Biochemist: The target is a DUF4440 domain-containing protein from Verrucomicrobiota, with this sequence: MFGKQLFKDKYNKMTGYTQPTLWCNELNAGNLEPLLECYSNDAILFATFKAEPITTPQGIRDYFTAFLAREEAGVKFDESTTIQHDISENVYSCNGLYEFFYCENEELIRHAARFTFIVEVDHKHLIRHHHSSIIPT

The starting binder, a nanobody numbered sequentially along its chain, is: EVQLVESGGGVVQPGGSLRLSCVASRITSSSGARAWYRQTPGNQRDWLATILENGVSAYADSVKGRFTVSRDNAKNTVYLQMNSLRPEDTALYYCRDRANSYWGQGTLVTVSS

Computed backbone of the complex, before any changes:
Amino acid sequence: MFGKQLFKDKYNKMTGYTQPTLWCNELNAGNLEPLLECYSNDAILFATFKAEPITTPQGIRDYFTAFLAREEAGVKFDESTTIQHDISENVYSCNGLYEFFYCENEELIRHAARFTFIVEVDHKHLIRHHHSSIIPT
Amino acid sequence: EVQLVESGGGVVQPGGSLRLSCVASRITSSSGARAWYRQTPGNQRDWLATILENGVSAYADSVKGRFTVSRDNAKNTVYLQMNSLRPEDTALYYCRDRANSYWGQGTLVTVSS
């Protein structure tokens, strides 16, 4: 369980599991290196804003570098939709809806998406798989 | 609560230069994204630039080519180098850590002949 450091009104914080709570906090703080450290070296990322899967650490770095450089970039989890699933003693998933946001031309832009994180406990709760897709319309 | 302190403001002539500093004293995520904003009376704060931990930066169109953001992670400090200053750059300048919703006092820049 993390300490009681709270982010202000702009961001939310999930509880109960190390991921995706740590990932969320690092992304919303714009902390590139700690965010990248959430991923295992062999992680696969189906990123919200890229059609092709990202299968290399450098690819994941390039993706989040571009996202975090956007004005006020962040994510807000919808905790009411979040489902955590203990797959084994060493593996869990966290699944649900979240919304990416950033400012562009003085407008707040929002992109609602669906997520799945698959996390390995034994390796400091590293993310082995992260799928994020725009909600179909 | 995180404290960011802006400094380096002052009075300069049009065409002049000024370097602003932003020092973070105590942040658990103080190495994250930092941004500069400015505000004139009666207006919203305008975003100027963002810089990431690794030095990657982005700029508003209004300041591209004239302003440069940089950082010294060892000192927890971010800088804004402002060149070719214009009277419309007169404003109160703020630095912000992305995780922090607190606005400091800012540092005043006045560009006048």

Structural biologist: All the structures and outcomes here are model predictions, untested by experiment.

Biochemist: Is complex formation favoured or disfavoured by G32K with L52V in the binder?

Structural biologist: Strongly disfavoured, with no reliable binding arrangement predicted. In the starting design, G32 in CDR1 makes a backbone hydrogen bond to target N31, and L52 in CDR2 rests against target T65, L68 and A69. Lysine may crowd the first site and valine underfill the second, but their effects can't be separated.

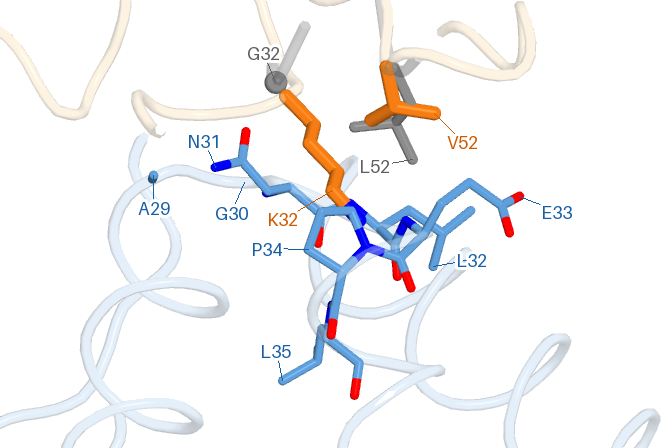
L52V and G32K overlaid on the earlier pose near target A29 to L35, with old side chains gray, new ones orange and target residues blue. The close-ups each come from a single predicted structure, whose polar contacts are dashed; some don't hold up in repeat predictions, and the text doesn't count them.

Biochemist: Do S29K, R98K and S101L together reduce binding?

Structural biologist: Yes, predicted binding falls sharply, and the variant has no dependable fit. Binder S29 and S101 have no steady contacts, but R98 in CDR3 lies against target A29 and hydrogen-bonds to the backbone of target L68 and R70. Lysine keeps the charge without arginine's branched array of donors, which is one possible cause.

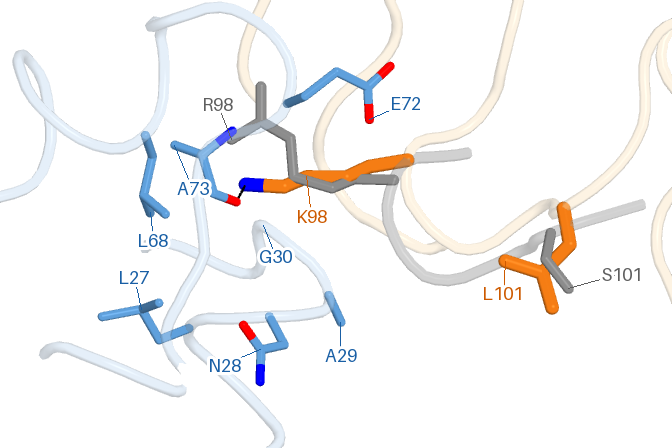
R98K and S101L, shown with target residues including A29, L68 and E72.

Biochemist: If A99F goes into the binder, is the complex more or less stable?

Structural biologist: Much less stable, by prediction. The methyl group of A99 in CDR3 touches target A29, and with phenylalanine there, no convincing complex emerges. I infer that the space is too tight for a ring.

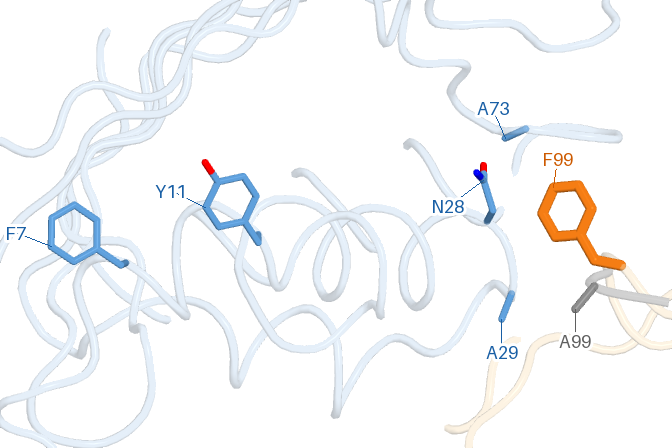
A99F, shown with target F7, Y11, N28, A29 and A73.

Biochemist: Is the S31T variant an upgrade or a downgrade?

Structural biologist: A predicted upgrade, and it becomes the running best. This CDR1 residue only grazes target N31 either way, while binder R98 gains contact with target N28. Threonine keeps the hydroxyl and adds a methyl that might steady the loop, though the local contacts don't explain the gain.

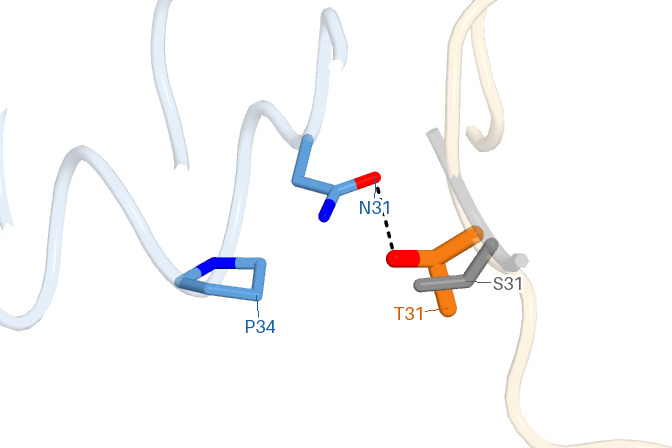
S31T, shown with target N31 and P34.

Biochemist: Is complex formation favoured by combining G32H, L52W and R96K?

Structural biologist: Heavily disfavoured in the model, which can't place the variant reliably. Rings replace the glycine that bonds to target N31 and the leucine against target T65, L68 and A69. Meanwhile, R96 in CDR3, salt-bridged to target E72, becomes a shorter lysine. Crowding is plausible, but any of these could be responsible.

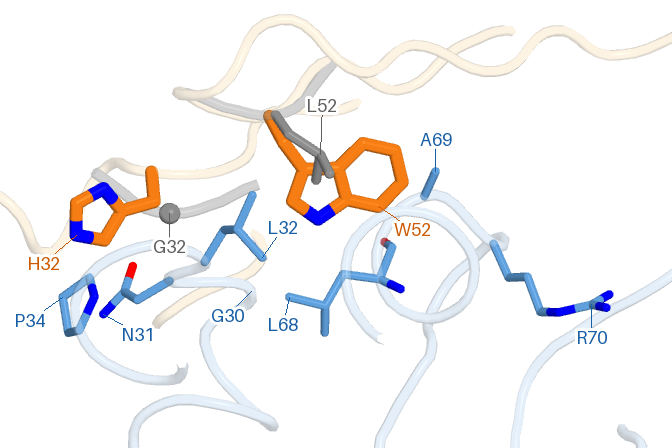
L52W and G32H overlaid on the earlier pose, with target residues including N31, L68 and A69.

Biochemist: Does R98P reduce binding?

Structural biologist: Yes, a large drop is predicted, with no well-defined complex. In the running best, R98 touches target N28 and A29 and bonds to the backbone of target L68 and R70. Proline can neither reach that far nor donate hydrogen bonds, and it may also distort CDR3.

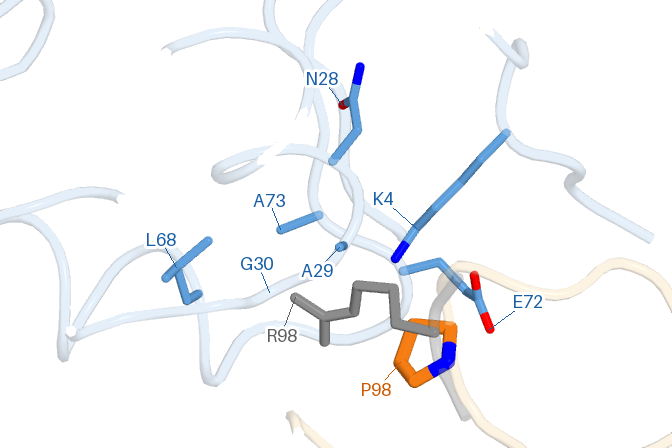
R98P overlaid on the earlier pose, with target residues including N28, A29 and L68.

Biochemist: With S30I and E53D, is the complex more or less stable?

Structural biologist: More stable in the prediction, so both carry forward. Binder position 30 has no steady contact before or after. In CDR2, E53 only brushes target E33, whereas D53 settles against target N31 and L32 and hydrogen-bonds to the backbone of target L32 and E33. Binder R96 also nestles against target E72. The shorter acid seems to suit the backbone NH groups at the start of this target helix, though this variant doesn't isolate it.

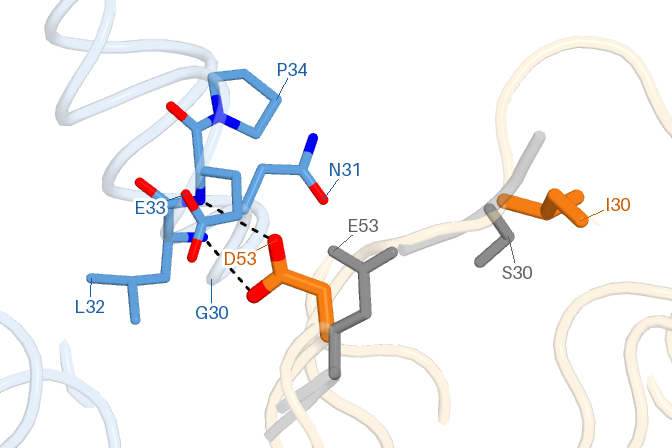
E53D and S30I, shown with target G30 to P34.

Biochemist: Is A33F with S101G an upgrade or a downgrade?

Structural biologist: A major predicted downgrade, without a trustworthy binding mode. Binder A33 in CDR1 sits against target G30 and forms backbone-to-backbone hydrogen bonds with target A29 and G30. A ring could force those chains apart. S101 only skims target F7, but glycine might loosen CDR3, so the cause is uncertain.

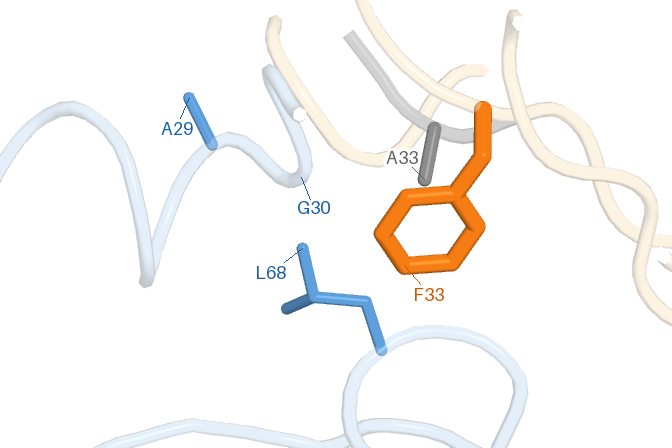
A33F, shown with target A29, G30 and L68.

Biochemist: Do T50H, D97E and Y102F favour or disfavour complex formation?

Structural biologist: They strongly disfavour it, and the model finds no reliable placement. Binder T50 in CDR2 lightly touches target L68 and A69, D97 grazes target F7, and Y102 has no steady partner. Histidine might be too bulky there, but such faint contacts don't account for the loss.

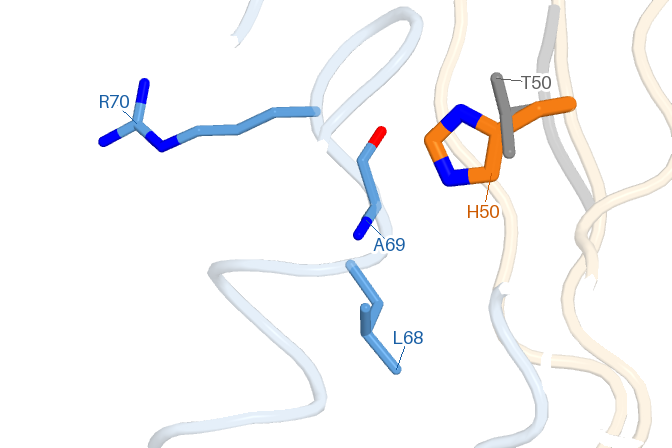
T50H overlaid on the earlier pose, with target L68, A69 and R70.

Biochemist: Does A33V on its own reduce binding?

Structural biologist: Yes, severely, according to the prediction, and no clear complex forms. Valine branches right beside the backbone that pairs with target A29 and G30. Even that modest extra bulk appears to prevent the close approach alanine allows.

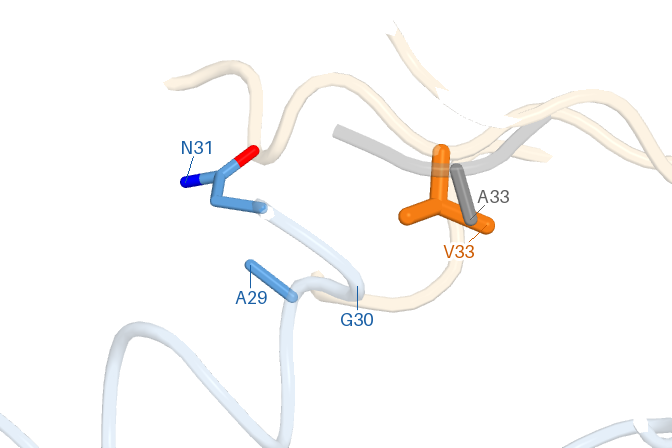
A33V overlaid on the earlier pose, with target A29, G30 and N31.

Biochemist: Would L52P with R98K make the complex more or less stable?

Structural biologist: Far less stable, as modelled, with the binder's position unresolved. Proline removes leucine's reach toward target T65, L68 and A69 and may bend CDR2. Lysine replaces an arginine that now contacts target N28, A29 and E72 besides its bonds to the target backbone. Either could be enough.

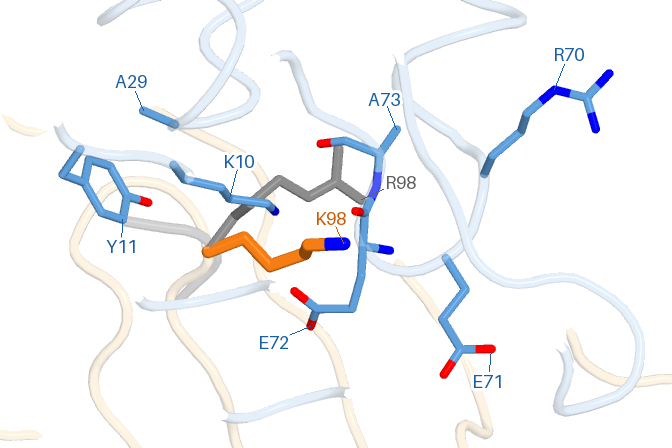
R98K overlaid on the earlier pose, with target residues including A29, R70 and E72.

Biochemist: Is the variant with A33L and S101I an upgrade or a downgrade?

Structural biologist: A steep predicted downgrade, again lacking a credible fit. Isoleucine replaces a serine that hardly meets target F7, so its role is unclear. Leucine puts bulk against target G30, which fits the crowding inferred from A33V.

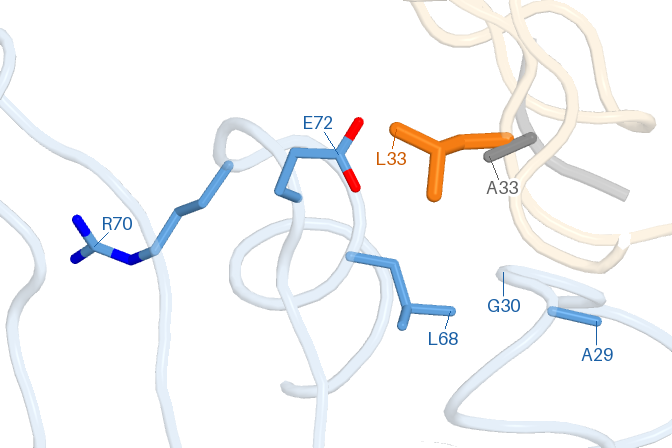
A33L overlaid on the earlier pose, with target residues including A29, G30 and L68.

Biochemist: Is complex formation favoured or disfavoured by D53E?

Structural biologist: Disfavoured, the model says. Glutamate loses aspartate's bonds to the backbone of target L32 and E33, and merely brushes those residues and target P34. Binder T50 gains contact with target A69, but binder A33 and R96 lose their snug fit against target G30 and E72, respectively. The charge is unchanged, so length seems decisive. This reversal also supports crediting aspartate in the earlier gain.

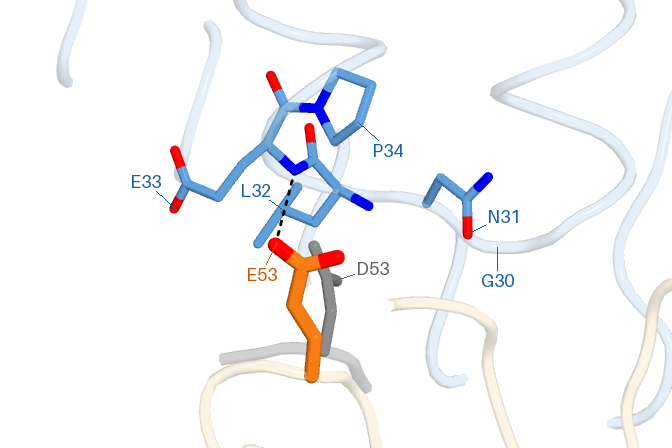
D53E, shown with target G30 to P34.

Biochemist: Does L52S reduce binding?

Structural biologist: Yes, predicted binding drops greatly, leaving no settled arrangement. Leucine covers a largely nonpolar patch formed by target T65, L68 and A69. Small, polar serine probably leaves it uncovered, and here no other replacement shares the blame.

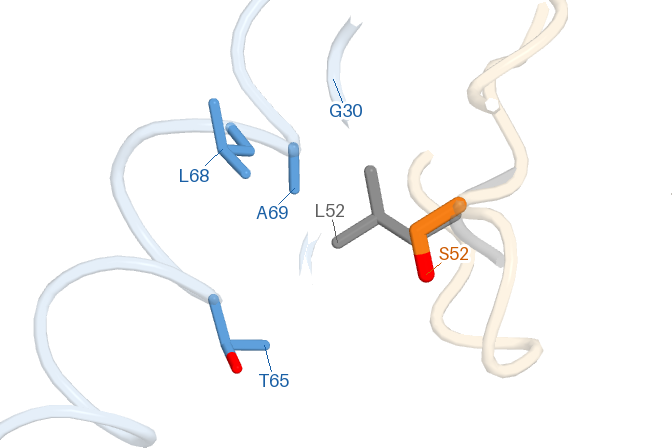
L52S overlaid on the earlier pose, with target G30, T65, L68 and A69.

Biochemist: If G32Q goes in, is the complex more or less stable?

Structural biologist: Much less stable in the prediction, although the binder still docks. Glycine's backbone hydrogen bond to target N31 gives way to a glancing touch, and binder R96 fits less closely against target E72. The loop may need glycine's small size or unusual backbone angles, consistent with the lysine and histidine variants.

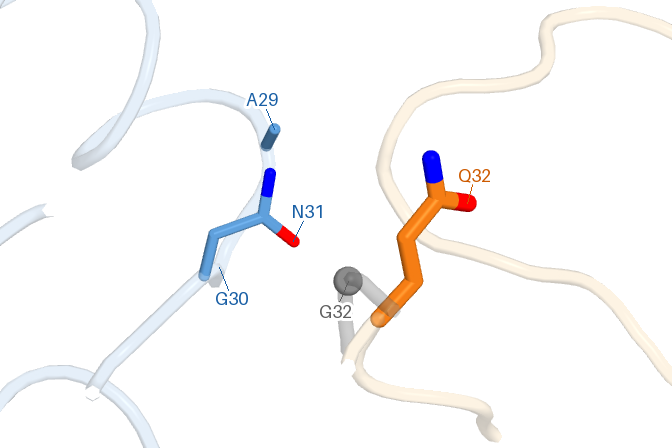
G32Q, shown with target A29, G30 and N31.

Biochemist: Is T31D with R98I an upgrade or a downgrade?

Structural biologist: A large predicted downgrade, with no dependable complex. Aspartate adds negative charge where threonine grazes target N31. Isoleucine removes arginine's charge beside target E72 and its bonds to the backbone of target L68 and R70. I suspect the arginine more, but the pair doesn't establish that.

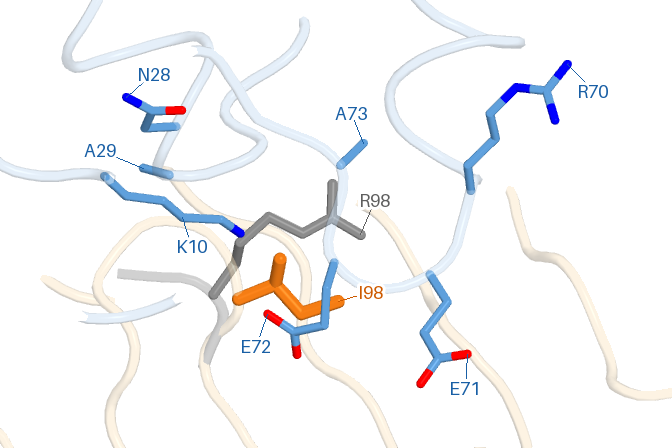
R98I overlaid on the earlier pose, with target residues including A29, R70 and E72.

Biochemist: Is complex formation favoured or disfavoured by T28A, S57A and Y102L?

Structural biologist: Favoured in the prediction, and all three join the running best. These positions, in CDR1, CDR2 and CDR3 respectively, have no steady target contact before or after. Binder T50 gains contact with target A69. However, binder Y37 loses its hydrogen bond to target E72, R96 its close packing with that glutamate, and R98 its contact with target A29. The contacts don't explain the improvement, and no single replacement can take credit.

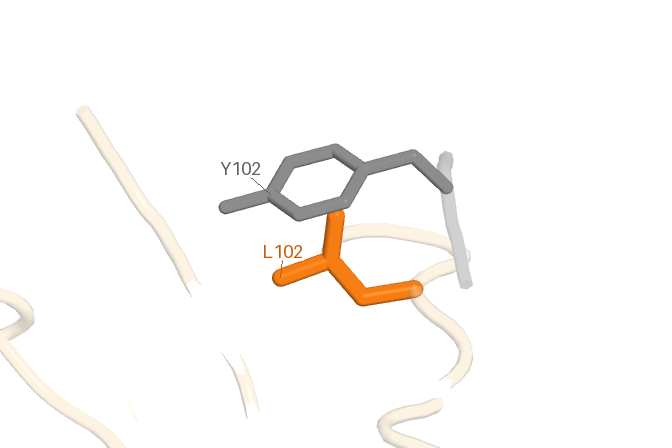
Y102L, with no target residue close enough to be drawn.

Biochemist: Which design is best overall?

Structural biologist: That last variant, carrying T28A, S30I, S31T, E53D, S57A and Y102L. It is predicted to bind far better than the starting design, with a confidently modelled interface. Its sequence is: EVQLVESGGGVVQPGGSLRLSCVASRIASITGARAWYRQTPGNQRDWLATILDNGVAAYADSVKGRFTVSRDNAKNTVYLQMNSLRPEDTALYYCRDRANSLWGQGTLVTVSS

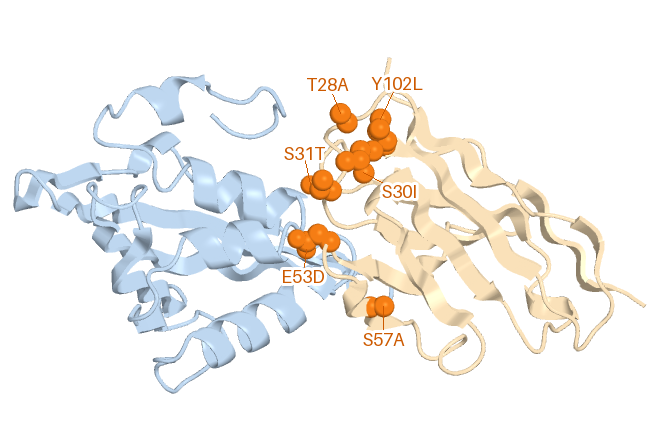
The whole final complex, with the target pale blue, the binder pale orange and side chains that differ from the start as orange spheres.

Biochemist: What does this target want from a binder?

Structural biologist: The predictions favour a close, largely backbone-mediated fit around target A29 to E33. That means glycine at binder 32 and alanines at 33 and 99, with threonine at 31, which ends up hydrogen-bonded to target N31. At binder 53, short aspartate suits the target's backbone better than glutamate.

Beside target T65, L68 and A69, they favour a medium-sized hydrophobic side chain, L52, supported by binder T50, V56 and A58. Binder R98 bonds to the backbone of target L68 and R70, and R96 pairs with target E72. Both arginines look worth keeping, though R96 is never replaced alone. Framework Y37 and W47 meet target E71 in the final model, but neither is varied.

The changes to avoid are added bulk at binder 32, 33 or 99, a longer acid at 53, a small polar residue at 52, and giving up the arginine at 98.